Fitting an antibody to a charged helix on a sunflower SUMO-like domain

A surface rich in lysine and arginine poses an awkward chemical problem. These side chains have charged tips that need water or a polar partner, yet their long stems suit hydrophobic neighbours. A binder faced both demands on this target, a putative rad60/SUMO-like domain from Helianthus annuus. Nothing here was measured: every structure and every effect on binding was predicted.

The target sequence: MDNKISESGDSIKVIVKDQHDVKMYFMMKKDVPVKKLLLDYCRRQRLVFREVNFLLNGSRFQPHLTPNELEMETGDEFEAMSPVLGGAGA

The starting antibody Fv: VH: QVQLVQSGAEVKKPGASVKVSCKASGYSVTDHVFHWVRQAPGQGLEWIGEFLANFIGMNYNEKFKSKATMTVDTSTNTAYMELSSLRSEDTAVYYCASGDLESSLVDMEYWGQGTLVTVSS VL: DIQMTQSPSSLSASVGDRVTITCSASSSVKYLYWYQQKPGKAPKLLIYDASKLQSGVPSRFSGSGSGTDYTFTISSLQPEDIATYYCQQSSPNYYTFGQGTKVEIK

In silico complex, binder last:
């Protein structure tokens, strides 16, 4: 019997994955813009935010919106798409 | 004109606790990632941990998980680190450092002046 | 986890000399930084992403390397460069400094 149903009220657990399906897990507050989470992901991966395309559950979204405004739930996934030509300049 | 100003030196006895403050000016603490780093006398730099205000979860160096507690007060724009159960080997200069979240390639751009904590019996 | 070893631990050189410091990682790292710490002062970031110069840092400082082996160079040592130099790696949730290299004049 699990009695911790109400313990995640103001926060959600969110996934950011790269093109190789390597996942990172984040806890974030539901009233904070998702851009801050994506910026932290870029910081940890040493990516330049403006050079990465992100999808939320496969769809475009406005990064300045919060999880509440985007109606996000625990387990929702961002997918980070690397620049296509970033490795081509030899 | 970003600045981190830390609280003054402390002298403590073994077993006591200390709370070091790090007041930011020139930016909101919610826009930076904060780090704590220590340096024992004559020794190198050791990373203690990092946190992001407004997010849940902090990353501690495993060595310091039971020693250090990082907090922030956004209303005073001040980061804190409390060290518990002090021992003589905790004698060190403790630095706060921060990096702009928008600058994903640079983590510890700004540094406080350091706070000497001396633990002596 | 990843340990960072600097070589040498200390060195003494003349003004105008080329100074080279190495930083070796116990396993491959993606992100490497170099800091200068003058006596009694906080560390100052000089080099980020192995080779990129922080704003306001003199061009005599440089960095290179990848994988496990990194190099920091002062092309012409100046009196104000007396300091201890640290490399630092970052992983997504973990940071490690090298033990430092003390640089002295003479």
């Amino acid at each position: 019997m699990d009695n911790k149903i109400s313990e995640s009220g103001d926060s959600i657990k969110v996934i950011v994955k790269d093109q190789h399906d390597v996942k990172m897990y984040f806890m974030m507050k539901k009233d904070v813009p998702v851009k801050k989470l994506l910026l932290d992901y870029c910081r940890r991966q040493r990516l330049v935010f403006r050079e990465v395309n992100f999808l939320l559950n496969g769809s475009r979204f406005q990064p300045h919106l919060t999880p509440n405004e985007l109606e996000m739930e625990t387990g929702d996934e961002f997918e980070a798409m690397s620049p296509v030509l970033g490795g081509a300049g030899a | 004109q970003v600045q981190l100003v830390q609280s003054g030196a402390e002298v403590k006895k073994p077993g006591a606790s200390v709370k070091v403050s790090c007041k930011a000016s020139g930016y909101s603490v919610t826009d930076h990632v904060f780090h704590w780093v220590r340096q024992a006398p004559g020794q190198g730099l050791e990373w203690i941990g990092e946190f992001l205000a407004n997010f849940i979860g902090m990353n501690y160096n495993e060595k310091f998980k039971s020693k250090a507690t990082m907090t922030v007060d956004t209303s005073t724009n001040t980061a804190y680190m409390e060290l518990s159960s002090l021992r003589s080997e905790d004698t060190a200069v403790y630095y706060c450092a921060s990096g702009d979240l928008e600058s994903s390639l640079v983590d510890m751009e700004y540094w406080g002046q350091g706070t000497l904590v001396t633990v002596s019996s | 986890d990843i340990q960072m070893t600097q070589s040498p631990s200390s060195l003494s050189a003349s003004v105008g000399d080329r100074v080279t410091i190495t930083c070796s990682a116990s396993s491959s790292v993606k992100y490497l930084y170099w800091y200068q710490q003058k006596p009694g002062k906080a560390p100052k970031l000089l080099i980020y992403d192995a080779s990129k110069l922080q704003s306001g840092v003199p061009s005599r400082f440089s960095g290179s390397g990848s994988g496990t082996d990194y190099t920091f160079t002062i092309s012409s040592l100046q009196p104000e460069d007396i300091a201890t130099y640290y490399c630092q790696q970052s992983s997504p949730n973990y940071y490690t400094f090298g033990q430092g290299t003390k640089v002295e004049i003479k």

HC and LC mark the binder's heavy and light chains, and unprefixed residues belong to the target. Numbering is sequential along each chain.

Initially, HC D31 formed a salt bridge with K36, HC E50 with R43 and R44, and HC D107 with R43 and R46. A script chose the mutations, applying each set to the current lead.

HC A53D + HC N54I was expected to raise affinity greatly. In CDR-H2, the alanine had lacked a steady partner, whereas aspartate formed a salt bridge with K29. The asparagine had rested against V32; isoleucine also reached K36 and L37 and made a backbone hydrogen bond with K29. Nearby, HC F55 gained F26 and D40, and HC I56 gained S11. Charge pairing and hydrophobic contact probably seated the loop together. This design became the current lead.

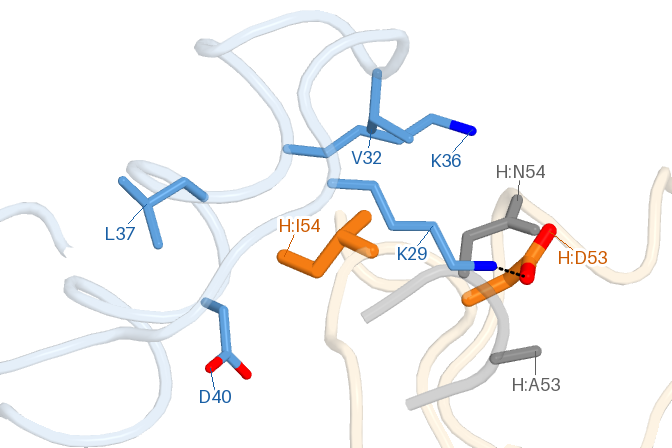
HC A53D + HC N54I near K29, V32, K36 and L37, with old side chains gray, new ones orange and target residues blue. Only one of the repeated predictions is pictured each time, with dashes for its possible hydrogen bonds; only those that persist from model to model count as bonds in the text.

What HC I54P + HC I56D produced was weaker predicted binding, so the lead stood. The isoleucines' backbone hydrogen bonds to K29 and M27 disappeared, and the aspartate only grazed M27. The pose shifted, breaking salt bridges to K29 and K36. Proline lacks an amide hydrogen and restricts the backbone, which may have hindered this pairing.

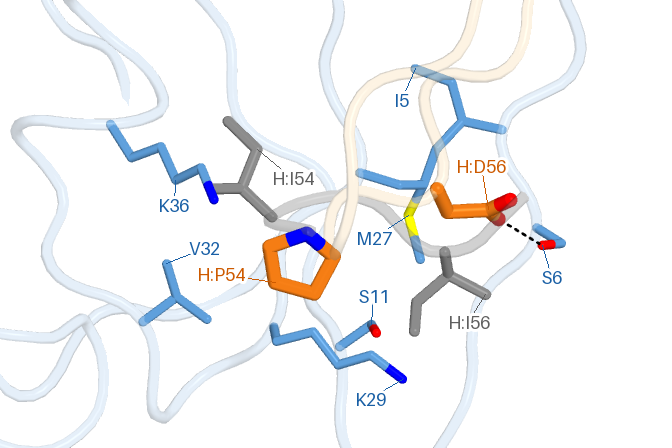
HC I54P + HC I56D near S11, M27, K29, V32 and K36.

For HC I54V + HC F55S, the computed verdict was destabilizing for binding. Valine retained only K36, while serine merely brushed the target where phenylalanine had nestled among F26, M28, L37 and D40. The smaller side chains probably left this largely hydrophobic patch underfilled.

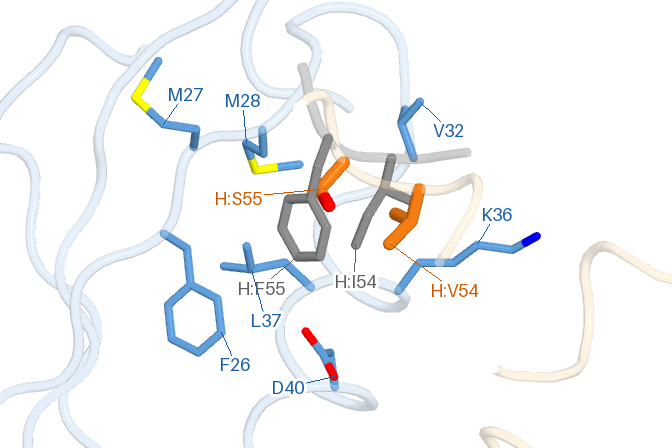
HC I54V + HC F55S near F26, M28, V32, K36 and L37.

LC D49N + LC Y95L was expected to lower affinity. LC position 49 had no lasting contact in either form. In CDR-L3, the tyrosine had hydrogen-bonded to R43, and leucine found no steady partner. The cost could have come from the hydroxyl, the ring or the lost negative charge.

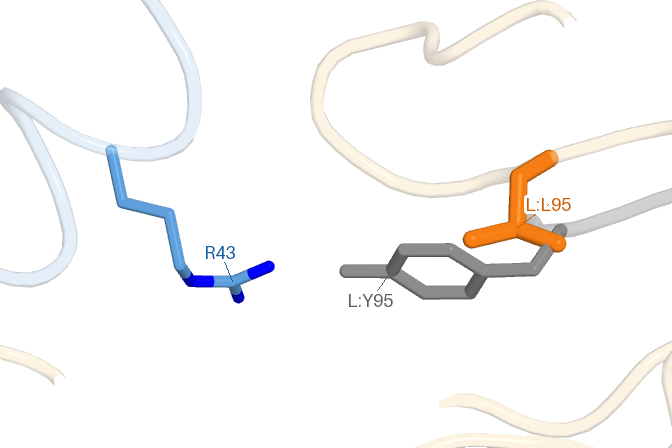
LC Y95L near R43.

Weaker modelled binding followed from HC T30E + HC N59Y. The CDR-H1 threonine had hydrogen-bonded to K36 through both backbone and side chain, but glutamate hardly met that lysine, despite its complementary charge. HC position 59 traded contact with M1 for R44. A short, well-placed polar group may have suited K36 better than a long acid.

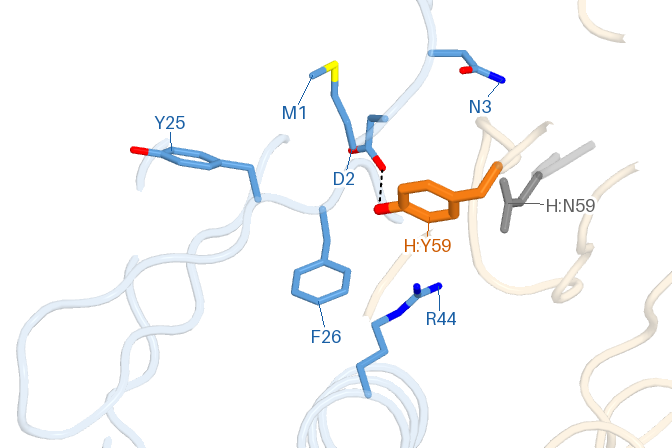
HC N59Y near M1, F26 and R44.

HC V33P + HC L52S came out as strongly destabilizing for predicted binding. Proline still lay against R43, as valine had, but serine gave up most of leucine's contact with D40. HC I54 gained D40 while losing V32 and its backbone bond to K29, and HC F55 lost M28. The original pair may have helped position CDR-H2.

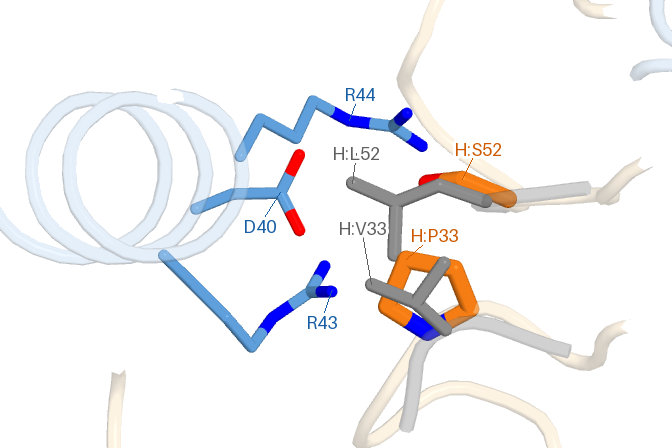
HC V33P + HC L52S near D40, R43 and R44, with the old binder laid onto the new pose.

HC D53G + HC I54F was expected to reduce affinity. Glycine removed the K29 salt bridge. Phenylalanine kept V32 and K36 but lost L37 and the backbone bond to K29, and HC I56 lost its own bond to M27. Extra flexibility, a poorly fitting ring or both may have unseated the loop.

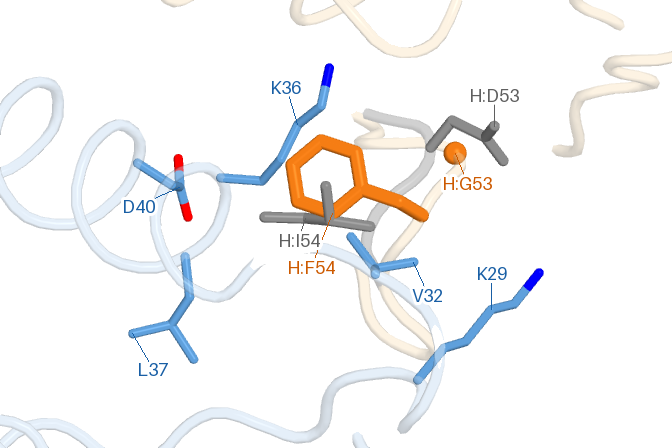
HC D53G + HC I54F near K29, V32, K36 and L37.

What HC L101I + LC Y31S produced was tighter predicted binding. In CDR-H3, isoleucine kept leucine's contacts with K36 and L39 but left D40. In CDR-L1, serine lay against R46, as tyrosine had, while LC P92 gained contact with R44. These modest changes did not clearly explain the improvement. Both mutations entered the current lead.

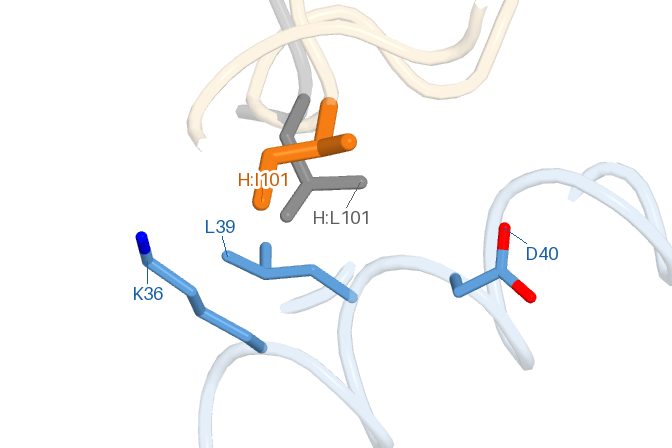
HC L101I near K36, L39 and D40.

The computed verdict on HC L52K + HC F55L was strongly destabilizing for binding. Lysine added a salt bridge to D40 but brought positive charge close to R44. The new leucine kept only L37 among phenylalanine's partners. The pose shifted, and salt bridges to K29 and K36 broke. Repulsion and lost packing plausibly outweighed the new ion pair.

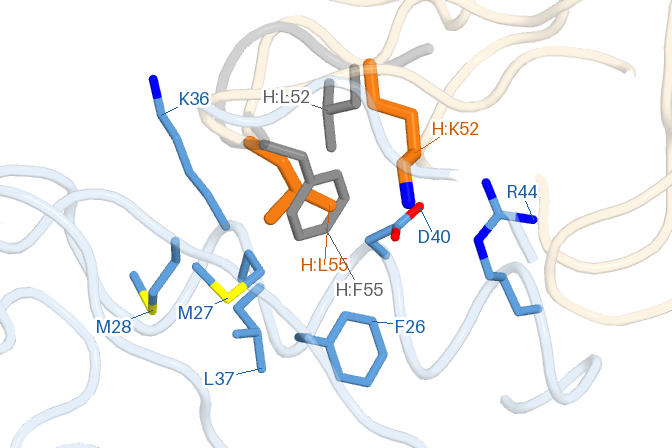
HC L52K + HC F55L near F26, M28, L37, D40 and R44.

HC V33Y + LC P92Y was expected to lower affinity sharply. HC Y33 stayed against R43 and added a hydrogen bond to D40. LC Y92 kept M24 but lost proline's packing and backbone hydrogen bond with R44, and LC S31 came away from R46. The bulky rings may have disturbed the fit around these arginines.

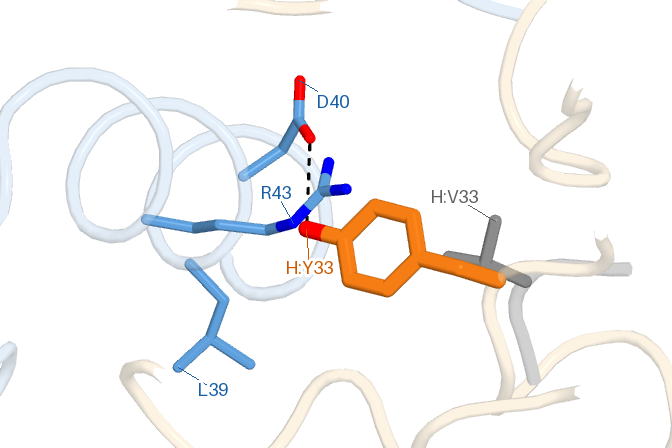
HC V33Y near L39, D40 and R43.

Much weaker modelled binding resulted from HC V33D + HC S104M. Aspartate added salt bridges to R43 and R44, but HC E50 lost its own to R43, suggesting that the acids competed. Methionine lay along R46, L47 and V48, giving up serine's contacts with C42 and R43 and, lacking a hydroxyl, its hydrogen bond to the L47 backbone.

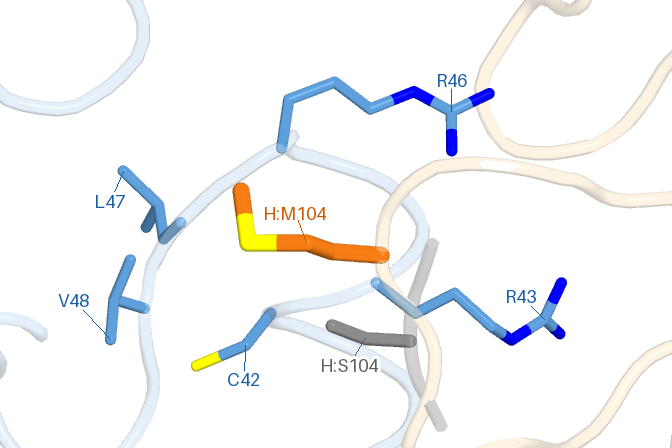
HC S104M near C42, R43, R46, L47 and V48.

HC I56L + HC N59V + LC S90G was strongly destabilizing for binding in the prediction. Leucine retained S11 and K29 but lost M27, including the backbone bond. Glycine removed serine's hydrogen bond to R46, while HC position 59 only skimmed R44 either way. Either lost bond could have contributed.

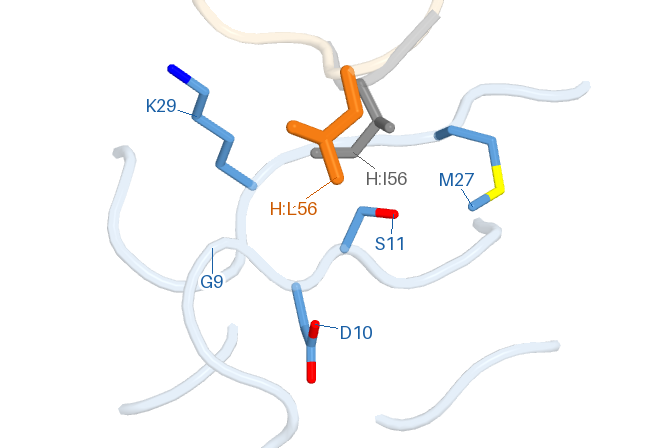
HC I56L near S11, M27 and K29.

HC I54N + HC I101L, restoring the starting residues, was expected to lower affinity. Leucine regained D40, but asparagine merely leaned on K29, without isoleucine's backbone bond or hydrophobic contacts. Salt bridges to K29 and K36 also went, and HC F55 left F26, again suggesting that HC I54 supported its neighbours.

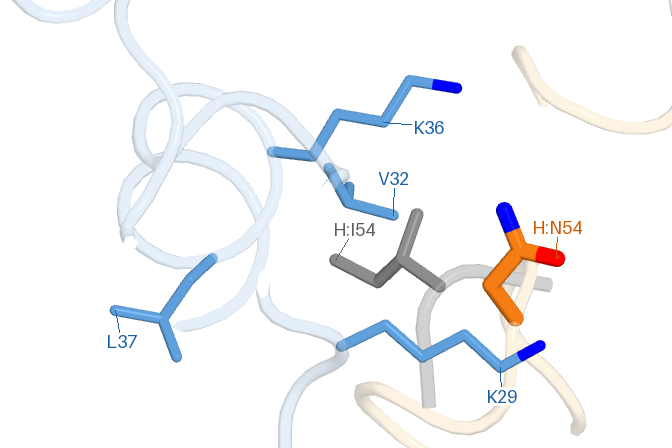
HC I54N near K29, V32, K36 and L37.

What HC S103D + LC Y33F + LC Y95F produced was tighter computed binding. LC F33 rested against R46 instead of hydrogen-bonding to it, and LC F95 lost the bond to R43, keeping only a glancing contact. HC position 103 had no steady partner before or after, though aspartate may have attracted the basic surface from a distance. HC D107 gained packing against R46. Losing the R43 bond was evidently tolerable here, so the earlier design with LC Y95L perhaps suffered from its missing ring or companion mutation. This design became the current lead.

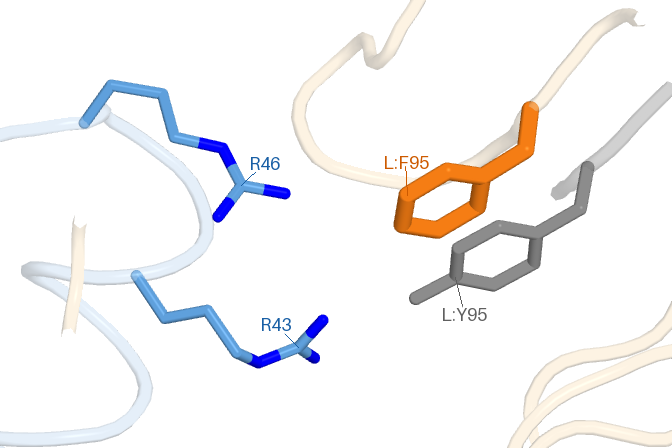
LC Y95F near R43 and R46.

For HC D53Y + LC S31T, the predicted verdict was destabilizing for binding. Tyrosine replaced the K29 salt bridge with packing and a backbone hydrogen bond, possibly a poor trade for charge. Threonine kept serine's contact with R46, but LC F33 and HC D107 stopped packing against that arginine.

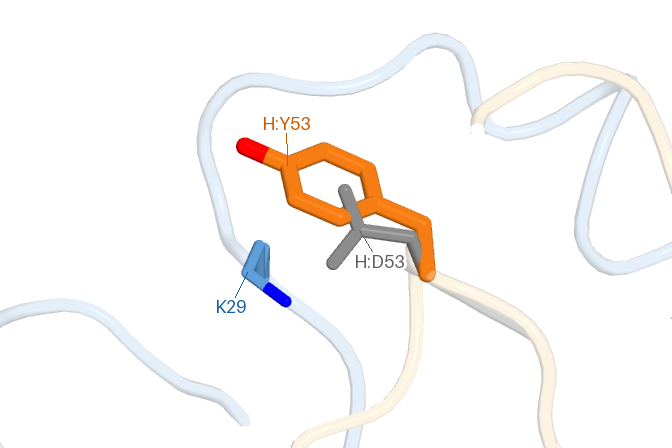
HC D53Y near K29.

HC M58Y + HC D107V was expected to lower affinity greatly. HC position 58 made no stable contact in either form. Valine abolished aspartate's salt bridges with R43 and R46, the pose shifted, and HC T30 and HC D31 lost their bonds to K36, which paired with HC D53. Removing the acid was the likelier cause, though it was not tested alone.

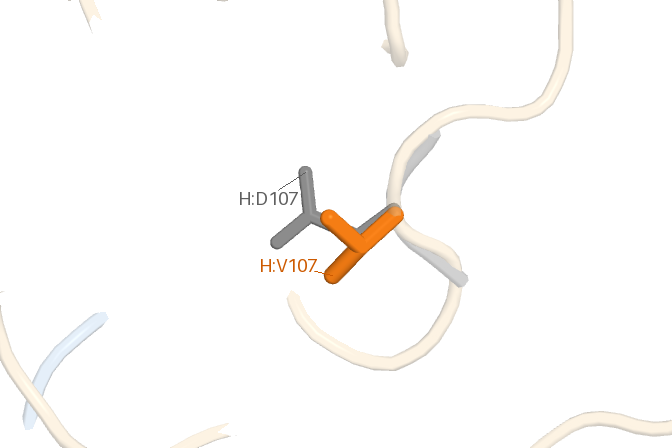
HC D107V, with the old binder laid onto the new pose.

The best design overall carried HC A53D + HC N54I + HC L101I + HC S103D + LC Y31S + LC Y33F + LC Y95F and was predicted to bind far better than the start.

Its sequence: VH: QVQLVQSGAEVKKPGASVKVSCKASGYSVTDHVFHWVRQAPGQGLEWIGEFLDIFIGMNYNEKFKSKATMTVDTSTNTAYMELSSLRSEDTAVYYCASGDIEDSLVDMEYWGQGTLVTVSS VL: DIQMTQSPSSLSASVGDRVTITCSASSSVKSLFWYQQKPGKAPKLLIYDASKLQSGVPSRFSGSGSGTDYTFTISSLQPEDIATYYCQQSSPNYFTFGQGTKVEIK

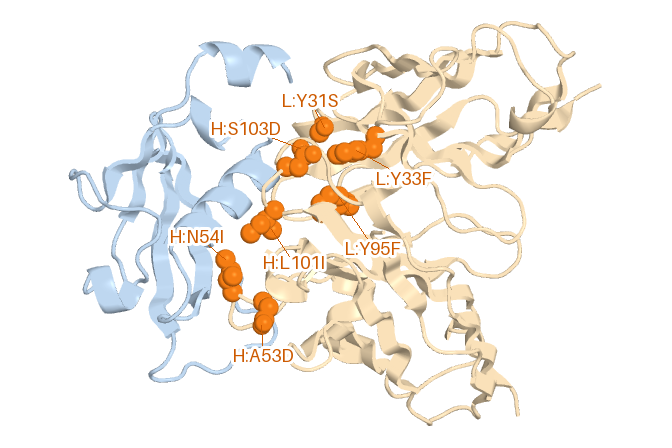
The final complex, with the target pale blue, the binder pale orange and side chains that differ from the start as orange spheres.

Because mutations always came in groups, preferences at single positions remained inferences. The predictions favored short acids facing the target's positive charges: HC D31 at K36, HC D53 at K29 and HC D107 at R43 and R46, joined by HC E50 at R43 and R44. They also favored a closely fitted hydrophobic stretch in CDR-H2, with leucine at HC 52, an aromatic ring at HC 55, and isoleucines at HC 54 and HC 56 pairing with the target backbone.

Along the helix, the predictions favored compact hydrophobic side chains at HC 33 and HC 101, hydrogen-bonding serines at HC 104 and LC 90, a small residue at LC 31, proline at LC 92, and rings at LC 33 and LC 95, whose hydroxyls were dispensable. They disfavored designs that shrank or reshaped the CDR-H2 stretch, removed paired acids or put positive charge beside R44. New salt bridges and hydrogen bonds brought no predicted benefit when the surrounding fit was lost.